Student: The target is a bifunctional inhibitor/plant lipid transfer protein/seed storage helical domain-containing protein from Mesangiospermae.

Target sequence: MSKVDAGLNARQCKEERRLSVGACSSVLHGNPTPQCCYRIRVAHVECVCPVITPQLVAFIDVPRLIRIVQGCGRRVPRHFKCGSITTP

Starting minibinder: MEEVVKAYKNLLKAFKADPAGFSDAQYRELKGLIKALAAISKAYGKDKKTRRLIKEFLRSWEELVTLMLDHAEEERLRRAGILSGGKAAN

Tutor: Every structure and every effect on binding here comes from computation, not experiment.

Student: What does K31→N do in the binder's second helix, where lysine rests against the target's F59?

Tutor: Predicted binding is about unchanged, so the starting design stays. Asparagine keeps the F59 contact and hydrogen-bonds to the target's A58 backbone, without evident benefit.

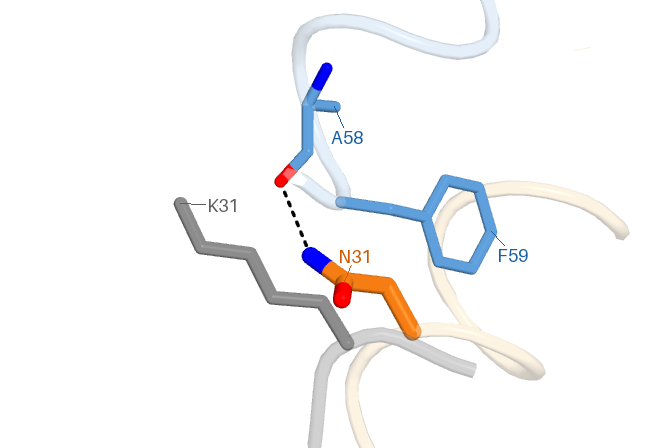
K31→N near target A58 and F59, with the old side chain gray, the new one orange and target residues blue. Each close-up shows one of several predicted models, with close polar atoms joined by dashes; the description keeps to bonds found in a majority of the models.

Student: And L37→D, replacing a leucine that lies against target L28?

Tutor: This design is predicted to bind more tightly and becomes the best design so far. Aspartate hydrogen-bonds to target H29, which may outweigh losing the leucine contact and binder E62's hydrogen bond to target S25.

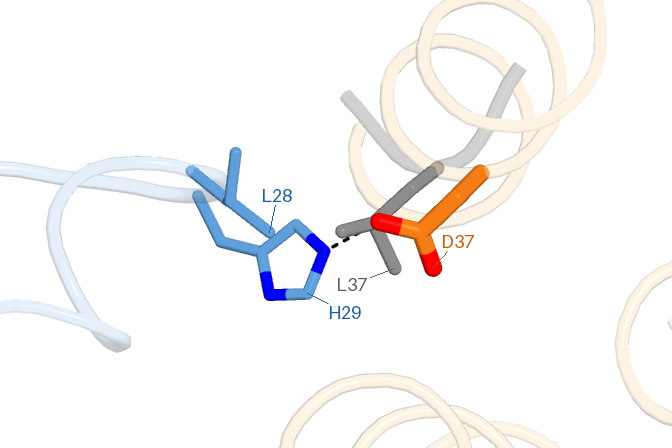
L37→D near target L28 and H29.

Student: In the third helix, L69 touches target R17 and V51. What about L69→M?

Tutor: It performs about equally in silico and is not kept. Flexible methionine also reaches target V21 and L56, but touching more residues need not improve the fit.

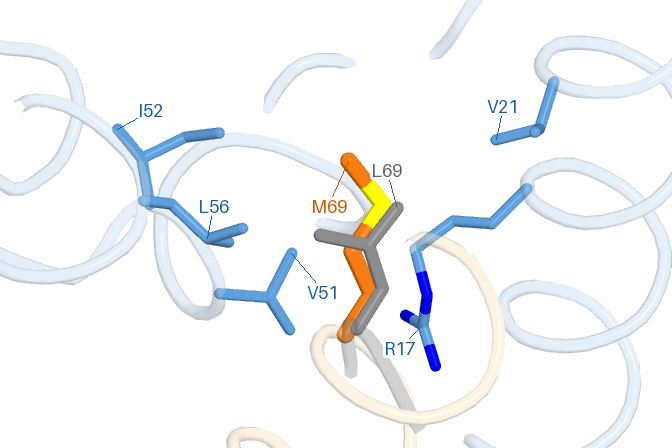
L69→M near target R17, V21, V51 and L56.

Student: How about K31→Y/D37→L? The lysine now meets target A58 and F59, and the aspartate bonds to H29.

Tutor: The pair underperforms in silico and is dropped. Tyrosine touches only F59, and leucine finds no stable partner. Losing the H29 bond may matter, but either substitution could be responsible.

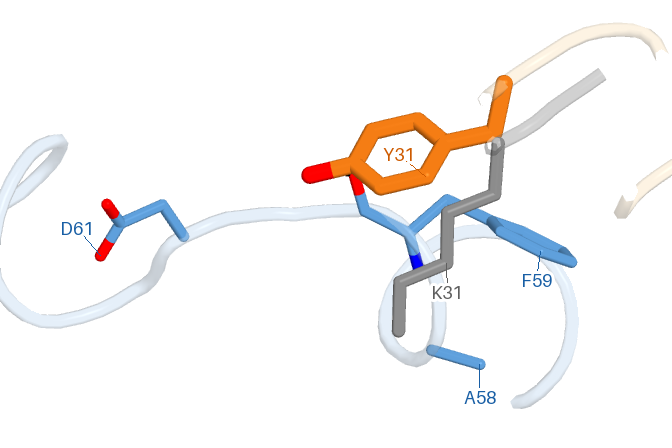
K31→Y near target A58, F59 and D61.

Student: Binder I34 only grazes target L28 and F59. What happens with I34→Q?

Tutor: Tighter binding is predicted, making this the best design so far. Glutamine lies against F59 and hydrogen-bonds to its backbone. Its amide probably helps by satisfying a polar group that isoleucine cannot.

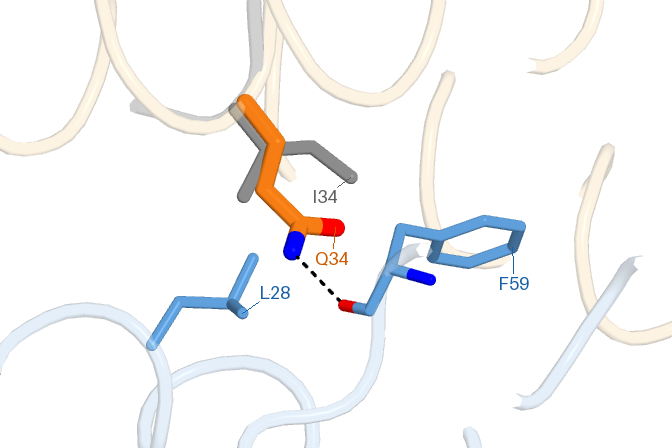
I34→Q near target L28 and F59.

Student: What of E62→M/V65→I? Both original residues touch target V21, and E62 also meets G22.

Tutor: The design is predicted to bind far more weakly and is discarded. Methionine adds target S25, but isoleucine hardly reaches V21. Binder K31 and D37 lose their hydrogen bonds to the target, and binder W61 leaves S25. The helices may sit differently, though neither substitution can be singled out.

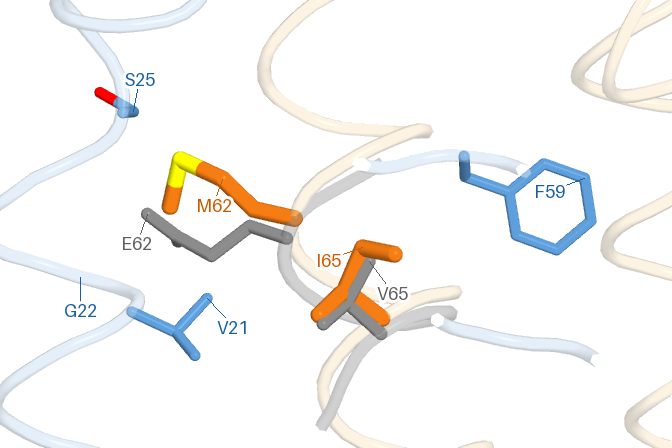
E62→M/V65→I near target V21, G22, S25 and F59.

Student: Binder K55 has no lasting contact with the target. What does K55→R do?

Tutor: It underperforms by a wide margin in silico, so lysine stays. Arginine keeps the charge and makes no lasting contact either, leaving the loss unexplained.

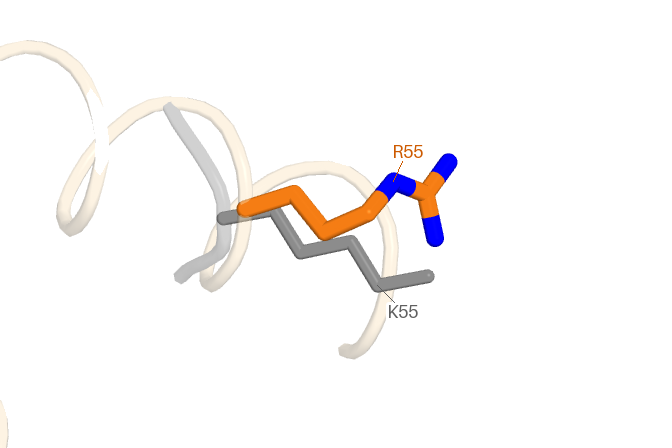
K55→R, with no target residue close enough to show.

Student: And I54→E/D70→G? I54 brushes target H29, while D70 touches target K14 and forms a salt bridge with R17.

Tutor: Much weaker binding is predicted, and the pair is rejected. The model cannot place this binder reliably, so its contacts are unknown. Glycine cannot form the salt bridge and tends to destabilize helices, but the new charge at 54 could also contribute.

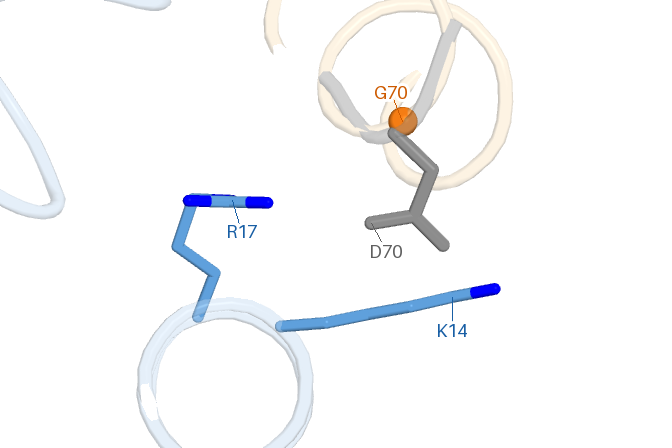
D70→G near target K14 and R17.

Student: What about D37→L/S60→T? The aspartate bonds to target H29, and the serine has no regular target partner.

Tutor: This pair outperforms in silico and is now the best design so far. Leucine settles against target L28, as does binder F57, while binder S41 bonds to H29 and I54 rests against it. Threonine stays off the target, and binder K31 and E62 lose contacts with target A58 and V21. Leucine was also part of a losing pair before Q34 arrived, so its value may depend on its surroundings. Neither substitution earns the credit alone.

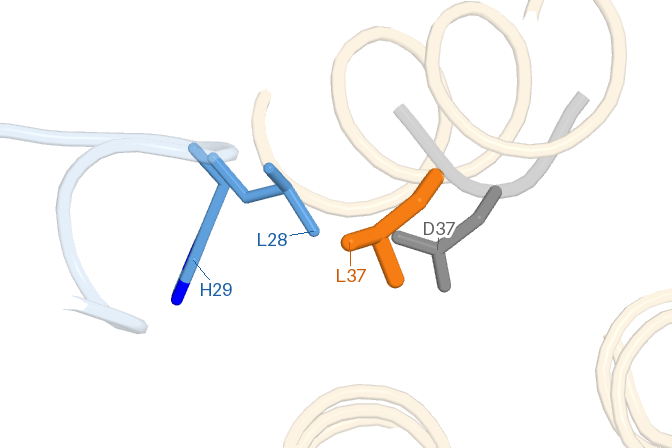
D37→L near target L28 and H29.

Student: With I54 now against target H29, how does I54→L fare?

Tutor: It is predicted to bind more weakly, so isoleucine remains. Leucine still touches H29, but the hydrogen bonds from binder S41 to H29 and E62 to target S25 disappear. The different branching may shift the neighboring side chains.

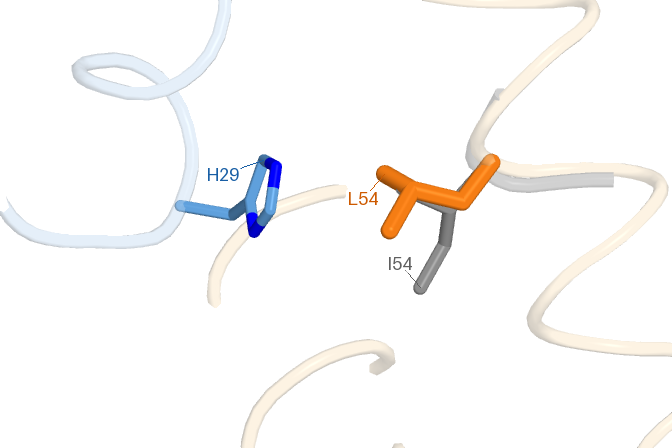
I54→L near target H29.

Student: Q34 hydrogen-bonds to the target's F59 backbone. What about Q34→W?

Tutor: Predicted binding is far weaker, and glutamine stays. Tryptophan leans on target L28 and gives up the backbone bond. Binder L30 loses F59 and E62 loses target S25, despite new contacts elsewhere. This position seems to suit a slim hydrogen-bonding side chain better than a hydrophobic one.

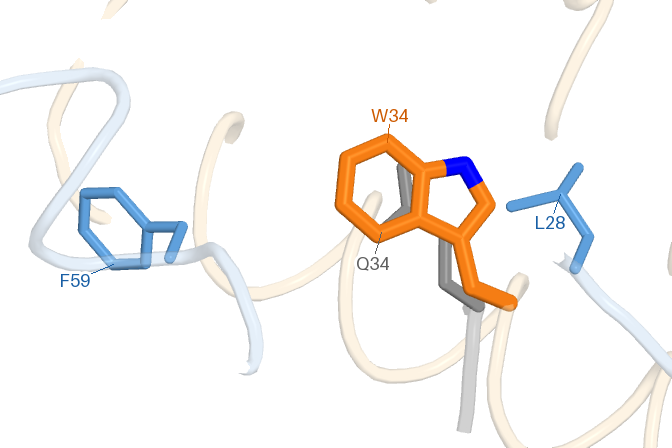
Q34→W near target L28 and F59.

Student: And L30→Y/M68→K? Both original residues touch target F59, and M68 also meets L56.

Tutor: The design underperforms badly in silico and is set aside, with no trustworthy bound arrangement. A charge against that hydrophobic patch could be costly, as could tyrosine's bulk, but their effects cannot be separated.

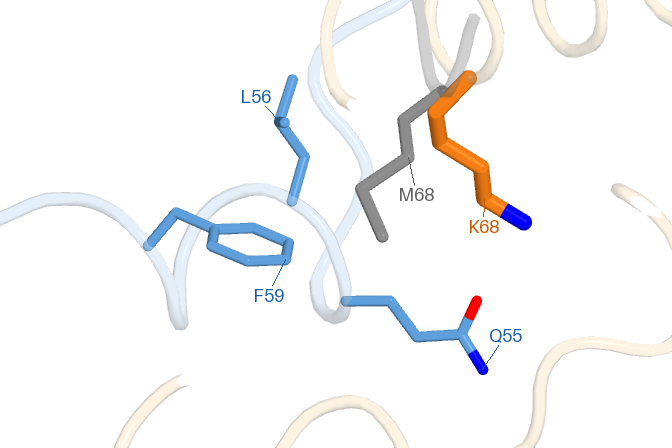
M68→K near target Q55, L56 and F59.

Student: Binder F57 lies against target L28. What does F57→L do?

Tutor: Weaker binding is predicted, so phenylalanine is retained. The smaller leucine apparently falls short of L28, and a new contact between binder L37 and target H29 does not compensate.

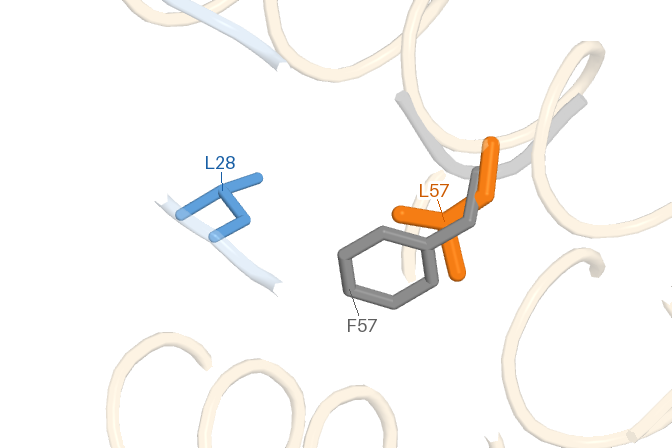
F57→L near target L28.

Student: What about E2→K, in the first helix, where glutamate makes no sustained target contact?

Tutor: The design comes out about level in silico and is not adopted. Lysine also stays off the target, which probably explains why reversing the charge matters little.

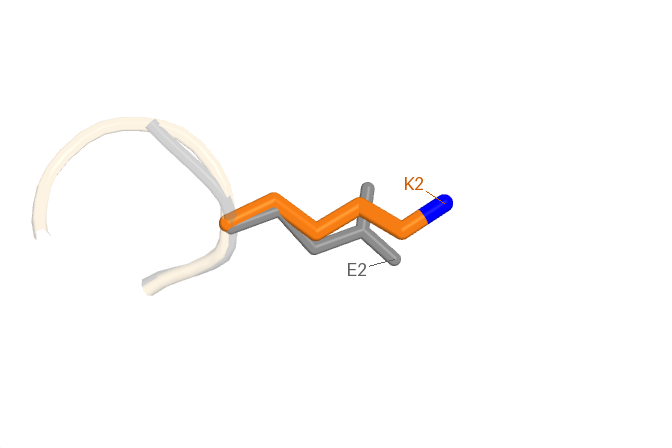
E2→K, with no target residue close enough to show.

Student: Y8, in the same helix, also lacks a target partner. And Y8→M?

Tutor: It is predicted to bind more tightly and becomes the best design so far. Methionine has no steady target contact either. Binder E62 regains target V21 while F57 loses target L28, so the effect may be indirect, but the contacts do not explain it.

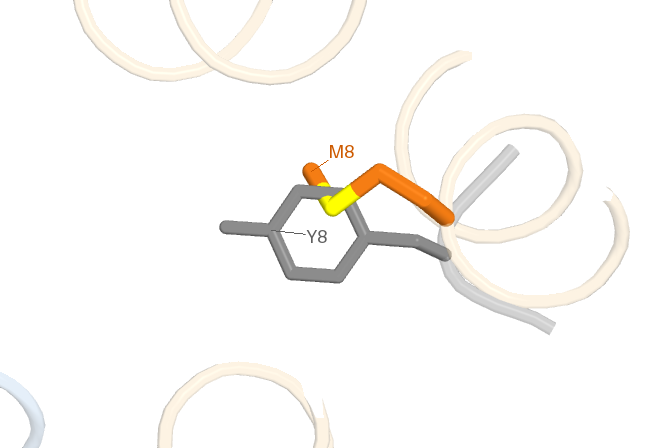
Y8→M, with no target residue close enough to show.

Student: How about E62→T/R76→L? E62 touches target V21 and G22 and bonds to S25, while R76 meets target P50.

Tutor: Predicted binding hardly moves, and the pair is not kept. Threonine retains V21 and G22 but loses S25, and leucine only skims P50. A new salt bridge from binder E73 to target R17 may offset those losses.

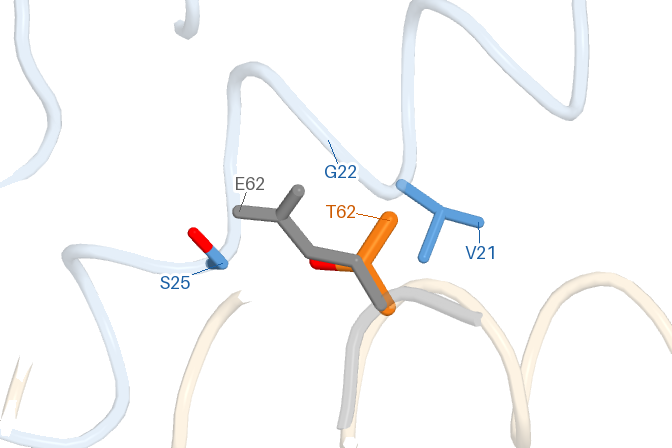
E62→T near target V21, G22 and S25.

Student: L58 sits against target S25, L28 and H29. What happens with L58→Q?

Tutor: It roughly ties in silico, so leucine stays. Glutamine hydrogen-bonds to S25 and H29 but leaves L28, which binder F57 touches again. Polar bonds seem to replace hydrophobic contact at about equal value.

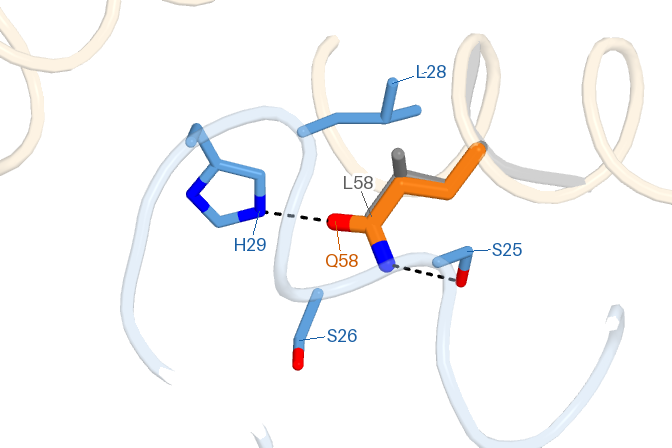
L58→Q near target S25, L28 and H29.

Student: And V65→L, where valine touches target V21?

Tutor: It is predicted to bind about as tightly and is not carried forward. Leucine keeps V21 and extends to target F59, suggesting spare room but little reward for filling it.

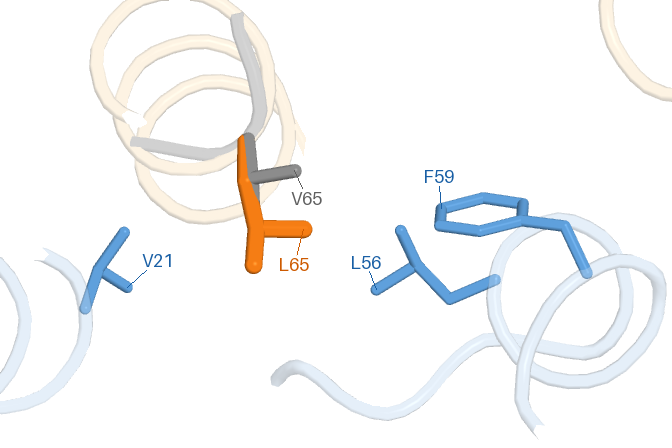
V65→L near target V21, L56 and F59.

Student: What about L69→A, replacing the leucine against target R17 and V51?

Tutor: Performance in silico is much the same, and leucine remains. Alanine touches only V51, and binder E73 loses its contact there. Since methionine was also neutral, size seems to matter little at 69.

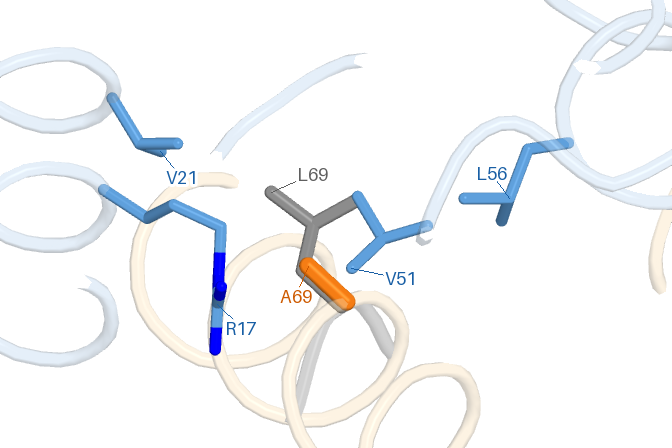
L69→A near target R17, V21, V51 and L56.

Student: Which design is best overall?

Tutor: The one carrying Y8→M/I34→Q/S60→T, with position 37 back at its original leucine. It is predicted to bind far more tightly than the starting design, with a confidently modelled interface.

Final sequence: MEEVVKAMKNLLKAFKADPAGFSDAQYRELKGLQKALAAISKAYGKDKKTRRLIKEFLRTWEELVTLMLDHAEEERLRRAGILSGGKAAN

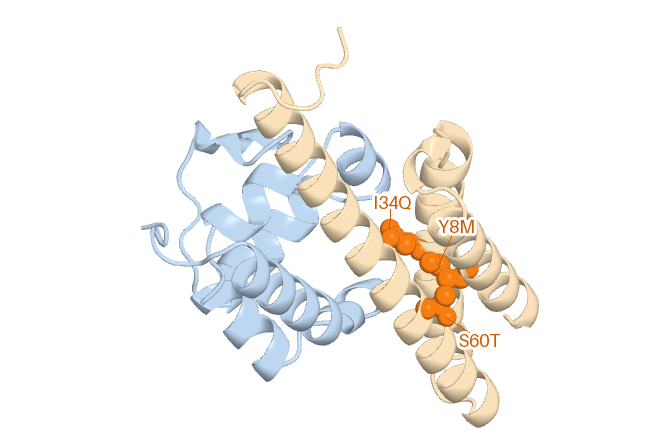
The final complex, with the target pale blue, the binder pale orange and side chains that differ from the start as orange spheres.

Student: What does this target want from a binder?

Tutor: The predictions favor hydrophobic cover from the second and third helices, with a few well-placed polar groups. Binder Y27, L30, K31 and M68 surround target F59, and glutamine at 34 bonds to its backbone, the clearest single gain at the interface. Binder L37, L58 and W61 cover target L28, while S41 bonds to H29 with I54 alongside. Farther along, binder V65 meets target V21, E62 bonds to S25 and D70 pairs with R17, although their individual importance is unsettled.

They also favor isoleucine over leucine at 54, phenylalanine over leucine at 57, and methionine over tyrosine at 8. Position 37 can take aspartate or leucine depending on context, and 31, 58, 65 and 69 each tolerate some change. The predictions argue against tryptophan at 34, arginine at 55, and the pairs K31→Y/D37→L, L30→Y/M68→K, I54→E/D70→G and E62→M/V65→I.